Student: The target is PrsL from Streptomyces, or possibly one domain of it. What chemical problem does the site pose?

Tutor: It combines an exposed strand edge, whose backbone offers hydrogen bonds, with a neighbouring helix that mixes aromatic and charged side chains. A binder has to accommodate both. All the structures and binding outcomes we discuss come from a model rather than from measurement.

Student: Here is the target: MRIADARHFATEYLARSQRGRRSPLPESASEAVHLVVSELITNSVKYGADPIELTLSLADDTVTVTVRDGDTTLPAPKPADPARVGQHGLEIVAALSQAVDVRREPSGKRITARIALD

And the starting design, a 69-residue minibinder: MKRRTYTLSLFSKSIYEVKLTLFKDGSMIVSAYDKDGNLLASVEIDEDGNVSFDIFDEDDPIDYEVRPN

The two are predicted to dock like this:
Amino acid sequence: MRIADARHFATEYLARSQRGRRSPLPESASEAVHLVVSELITNSVKYGADPIELTLSLADDTVTVTVRDGDTTLPAPKPADPARVGQHGLEIVAALSQAVDVRREPSGKRITARIALD
Amino acid sequence: MKRRTYTLSLFSKSIYEVKLTLFKDGSMIVSAYDKDGNLLASVEIDEDGNVSFDIFDEDDPIDYEVRPN
């Protein structure tokens, strides 16, 4: 439910962003944005706390996706355990993004992914 | 009673950043901002499905699209 709402929100934003462009947004970039949104919102739904905020912006061929939630616990440190299933969401986000920033805030945490449109 | 799903579309030339806030009770807020961080519009949907609109930028129309599911 909330993940689907977030994906539809991203779809509408990308469609709006196409209006002023001389060329379409690359399909690979649109797919990356949808995947990043899905993974970050899933993380907040499963491991975070309400409210969950999704912020989207587009500038200079970069889409910035930011998800905030009310849980100040940052994602687990890197020592990846290949035997653990279902802990690959941030790895997926990192693979699709030029940059990923994870930051504690007074009331929760913020994860920001910057996705190149090229 | 029919259950309705709404799709909301915000369109304005000034919109730079959009925010979706999701609450556990199923309510949500959609907010739109310009590049200077000024709030241009917000749409609130409460847990009962009641929709409230505030529009703050008179020079840029913001489209609303309401679709029953």

The first trial swaps L to E at position 22, in the binder's second strand. What happens?

Tutor: It is predicted to bind more weakly, so the starting design remains the parent, our best so far. Binder L22 packs against target R2 and pairs its backbone with target I52. Glutamate keeps that pairing but shifts to target M1, hydrogen-bonding to its backbone. That probably repays too little for putting a charge in place of hydrophobic packing.

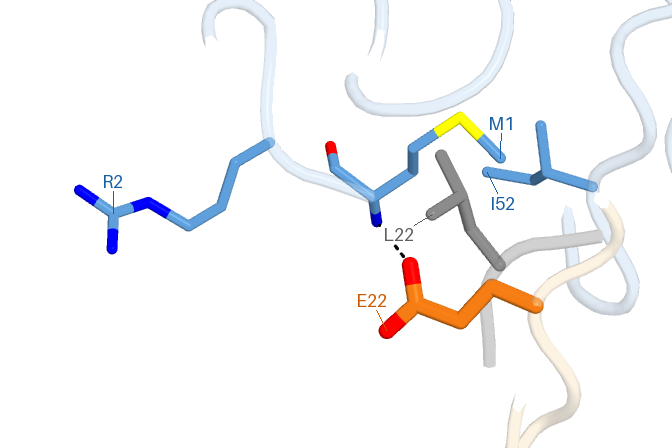
L to E at position 22 near target M1, R2 and I52, with the old side chain gray, the new one orange and target residues blue. Each close-up shows one of several predicted models, with close polar atoms joined by dashes; the text goes by what most predictions agree on, which may be fewer bonds.

Student: What about F to Y at position 11, in the first strand, with I to D at position 15, in a loop?

Tutor: That ranks far lower. In the parent, binder F11 rests on target R19, and binder I15 on target R16. Afterwards the model cannot place the binder reliably, so there are no new contacts to read. Both swaps add polarity, but we cannot tell which does the harm.

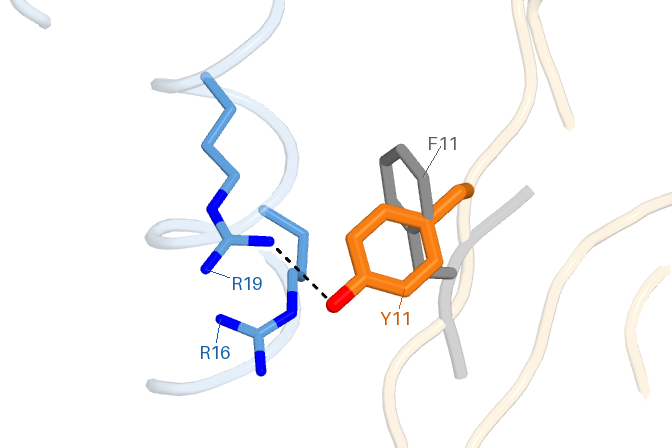
F to Y at position 11, with target R16 and R19.

Student: And K to V at position 24, in the loop after the second strand?

Tutor: Predicted binding is weaker. Both residues lie against target D50 and hydrogen-bond to it through their backbone, so the contacts don't explain the drop. Lysine's positive charge may simply suit an acidic neighbour better.

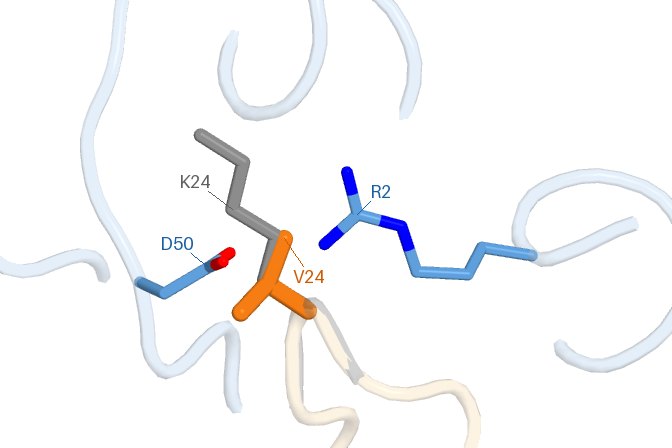
K to V at position 24, with target R2 and D50.

Student: Next come L to I at position 8, in the first strand, and V to A at position 18, in the second.

Tutor: The pair ranks higher and becomes the parent. Binder position 8 only grazes target E12, before and after. Binder A18 loses valine's side-chain contact with target L56 but keeps the backbone pairing and the packing on target F9 and Y13. Binder T5 also settles against target M1, A4 and D5. A smaller residue might let the helix sit closer, though neither swap is tested alone.

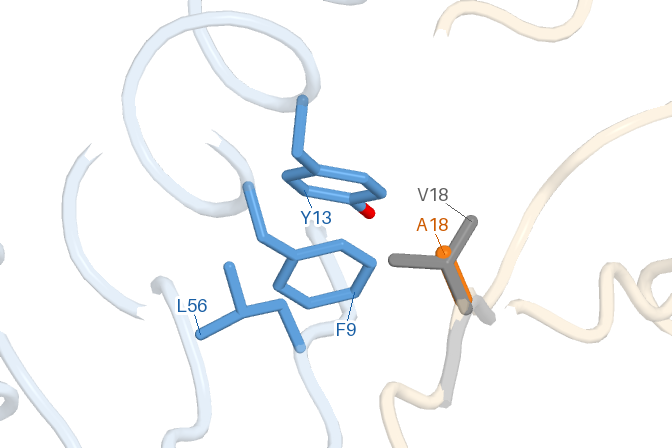
V to A at position 18, with target F9, Y13 and L56.

Student: How do E to N at position 17 and L to E at position 20 fare, both in the second strand?

Tutor: They rank far lower, and no dependable complex emerges. In the parent, binder E17 lies across target T55 and S57, while binder L20 packs on target A6 and F9 and pairs with the backbone of target L54. Burying a charge in that hydrophobic patch is a plausible cause, but the asparagine may contribute.

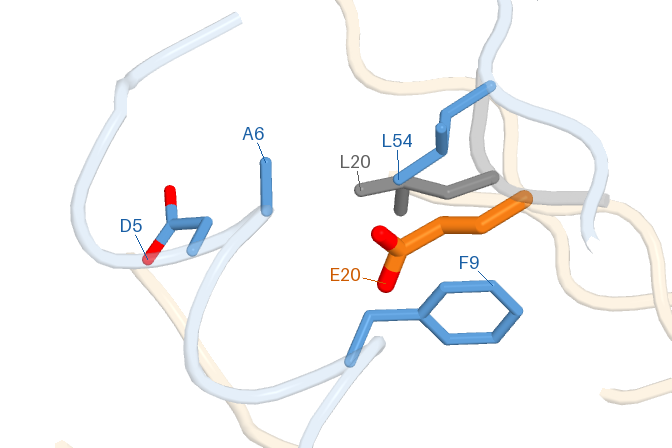
L to E at position 20, with target D5, A6, F9 and L54.

Student: Suppose we combine T to V at position 5, in the opening loop, with L to F at position 20.

Tutor: That design is predicted to bind much more weakly. Valine gives up threonine's hold on target M1, A4 and D5. Binder F20 keeps leucine's contacts and extends to target D5, while binder Y6 loses its backbone hydrogen bond to that same residue. The ring may be nudging the helix away.

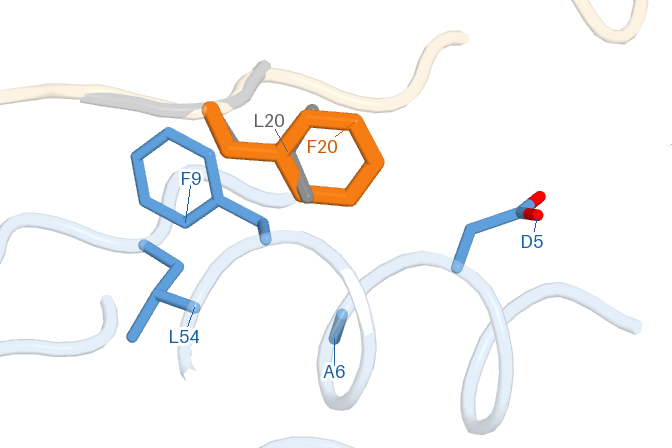
L to F at position 20, with target D5, A6, F9 and L54.

Student: And L to F at position 20 by itself?

Tutor: It ranks lower too, though less severely. The ring adds packing on target D5 and L54, but binder T5 slips off target A4, and binder T21 off target E53. I infer that phenylalanine is too bulky here, and that valine at binder position 5 adds to the damage when they are combined.

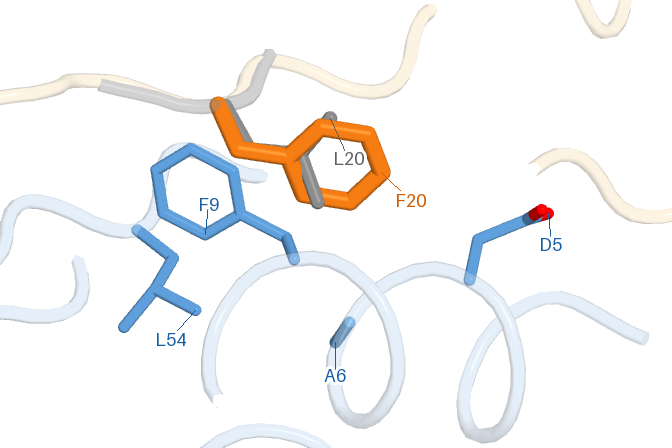
L to F at position 20 alone, with target D5, A6, F9 and L54.

Student: What does I to Q at position 8 do?

Tutor: It weakens predicted binding. Isoleucine only brushes target E12, and glutamine makes no lasting contact, yet binder T5 comes away from target M1, A4 and D5. The effect looks indirect: a hydrophobic residue may help hold the binder's first strand in place.

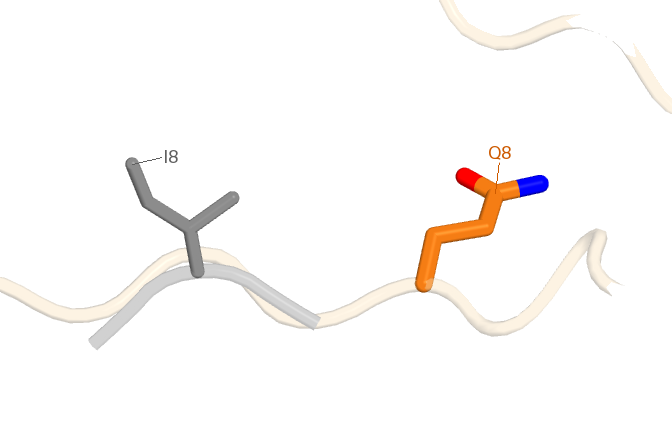
I to Q at position 8, with the old binder overlaid on the new pose and no target residue near enough to draw.

Student: Now S to A at position 9, in the first strand, with L to F at position 22.

Tutor: This one is predicted to bind more tightly, and both swaps carry forward. Binder A9 packs on target E12, where serine made a hydrogen bond. Binder F22 keeps the contact with target R2 and the backbone pairing, and adds packing on target D5 and I52. Binder K19 also gains a salt bridge to target E53. The ring may fill the space between helix and strand better, but the credit belongs to the pair.

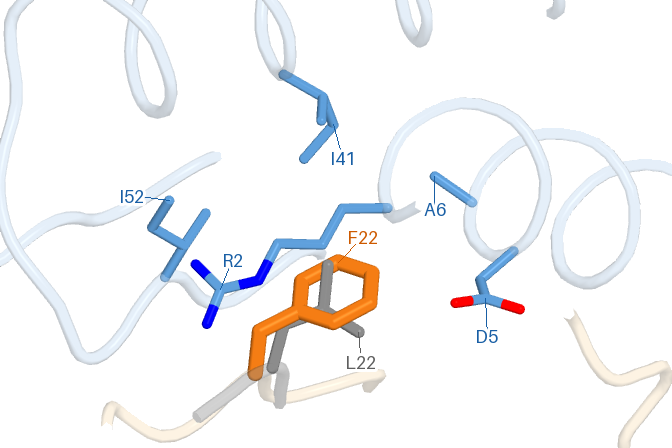
L to F at position 22, with target R2, D5, A6, I41 and I52.

Student: What about K to V at position 19, in the second strand?

Tutor: The ranking is essentially unchanged, and the parent keeps lysine. Valine still packs on target E53 and T55 but cannot form the salt bridge to E53. Perhaps that bridge is worth little, or valine's preference for strands offsets its loss.

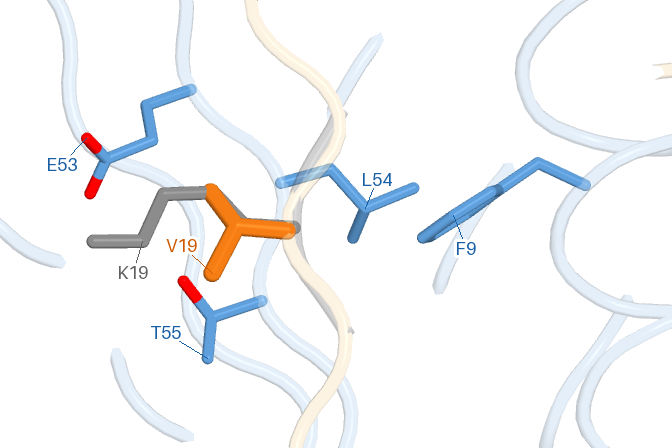
K to V at position 19, with target F9, E53, L54 and T55.

Student: And F to E at position 11?

Tutor: It ranks higher, giving a new parent. Binder F11 by now rests on target R16. Glutamate preserves that packing and forms salt bridges with target R16 and R19, so matching their charge probably drives the gain. Binder E65 also pairs with target R16, although it comes near the similarly charged target E12.

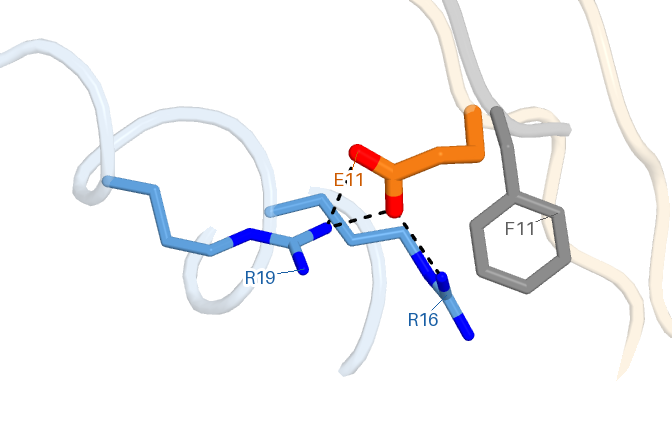
F to E at position 11, with target R16 and R19.

Student: The next trial has T to P at position 7 and E to Q at position 11, both in the first strand.

Tutor: Predicted binding is far weaker. Binder T7 had packed on target H8 and E12, and binder E11 had bridged the arginines; neither replacement stays in touch with the target. Binder R3 also loses its salt bridge to target D5. Proline can disrupt a strand and glutamine lacks the charge, so either could be responsible.

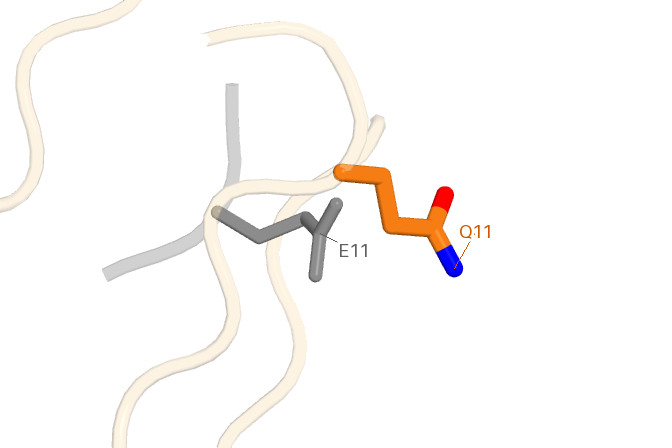
E to Q at position 11, with the old binder overlaid on the new pose and no target residue within drawing range.

Student: How about Y to H at position 16 with K to R at position 19, in the second strand?

Tutor: Together they rank far lower. Binder H16 keeps the backbone hydrogen bond to target Y13, but trades packing on target S57 for a hydrogen bond to the backbone of target L58. Binder R19 touches target E53 without lysine's salt bridge, and binder R3 and T5 lose contacts at the start of the target. Valine lacked that bridge at no clear cost, so its loss alone seems an unlikely explanation.

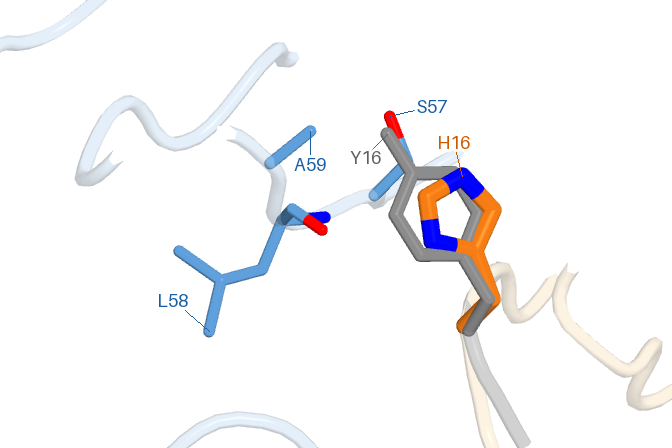
Y to H at position 16, with target S57, L58 and A59.

Student: What comes of V to I at position 30, in the third strand?

Tutor: Much weaker predicted binding. Both residues pack on target F9, but binder T5 loses target M1, A4 and D5. The local contacts don't account for so large a drop; the extra carbon may crowd F9 and tilt the binder.

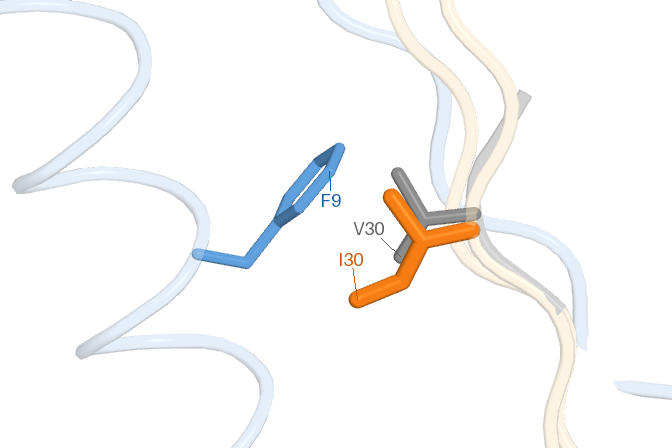
V to I at position 30, with target F9.

Student: And R to P at position 4, in the opening loop?

Tutor: That is predicted to bind more tightly and becomes the parent. Neither residue holds a contact with the target, and binder T5 even loses target D5, so the contacts offer no explanation. Proline may stiffen the loop in a useful shape.

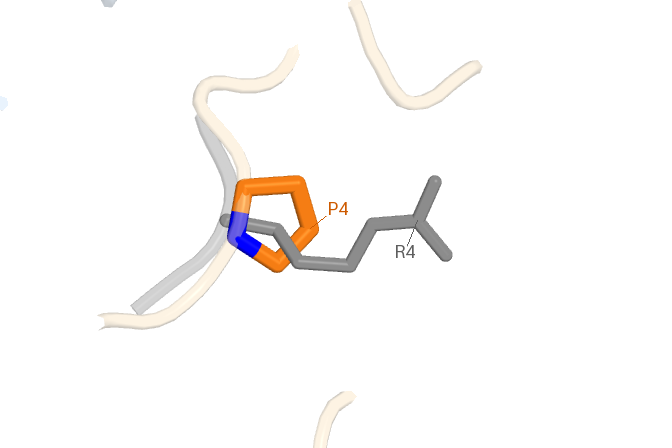
R to P at position 4, with no target residue near enough to draw.

Student: What happens with F to Y at position 22?

Tutor: The design ranks lower. Tyrosine keeps the packing on target R2, D5 and I52 and adds hydrogen bonds to the backbone of target R2 and A6, while binder K24 loses its backbone bond to target D50. Those new bonds may not cover the cost of taking a hydroxyl out of water and fitting it in.

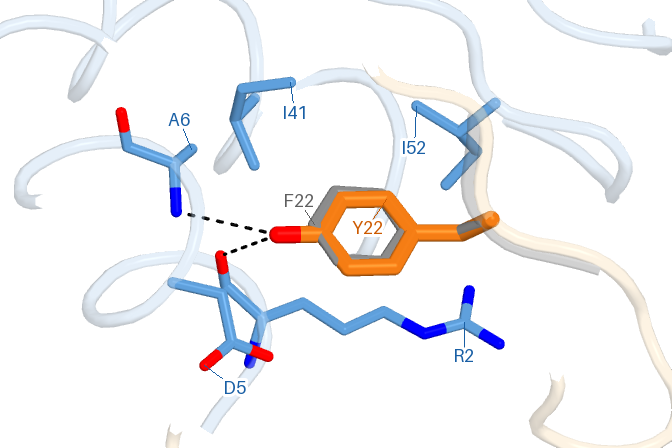
F to Y at position 22, with target R2, D5, A6, I41 and I52.

Student: And L to I at position 20?

Tutor: It ranks about level with the parent, which stays. Isoleucine keeps the backbone pairing and the packing on target F9, while trading side-chain contact with target A6 for target L54. An aliphatic residue of the same size seems to serve equally well.

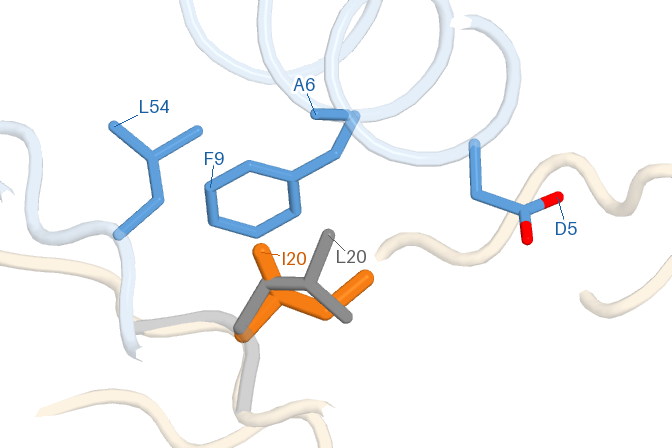
L to I at position 20, with target D5, A6, F9 and L54.

Student: Which design is best overall?

Tutor: The parent from the swap of R to P at position 4. It carries P4, I8, A9, E11, A18 and F22, ranks far higher than the start, and has a confidently predicted interface.

Its sequence is: MKRPTYTIALESKSIYEAKLTFFKDGSMIVSAYDKDGNLLASVEIDEDGNVSFDIFDEDDPIDYEVRPN

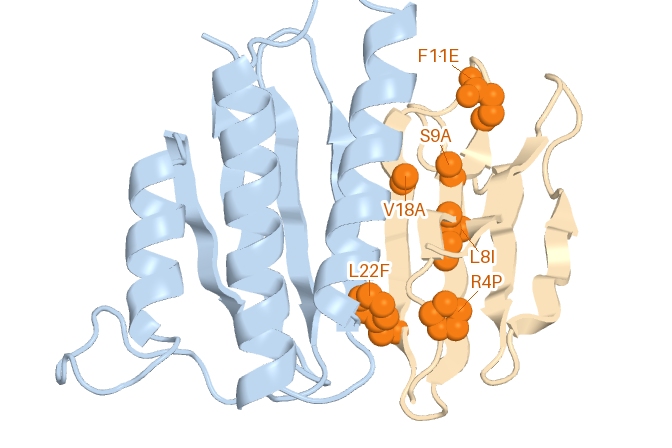
The final complex, with the target pale blue, the binder pale orange and side chains that differ from the start as orange spheres.

Student: So what does this target want from a binder?

Tutor: The predictions favor a strand whose positions 18, 20 and 22 pair with the backbone of target L56, L54 and I52. Around target F9, they favor modest hydrophobic side chains on the binder: leucine or isoleucine at 20, valine at 30, and possibly alanine at 18. Binder position 22 suits a nonpolar residue, with phenylalanine in the best design.

Towards the edges, they favor glutamate at binder position 11, facing target R16 and R19, and lysine at 24, beside target D50. Binder position 19 accepts lysine or valine, while proline at 4 and a hydrophobic residue at 8 seem to help indirectly. They disfavor extra bulk at binder positions 20 and 30, and a charge or hydroxyl at 22, even when it brings new hydrogen bonds.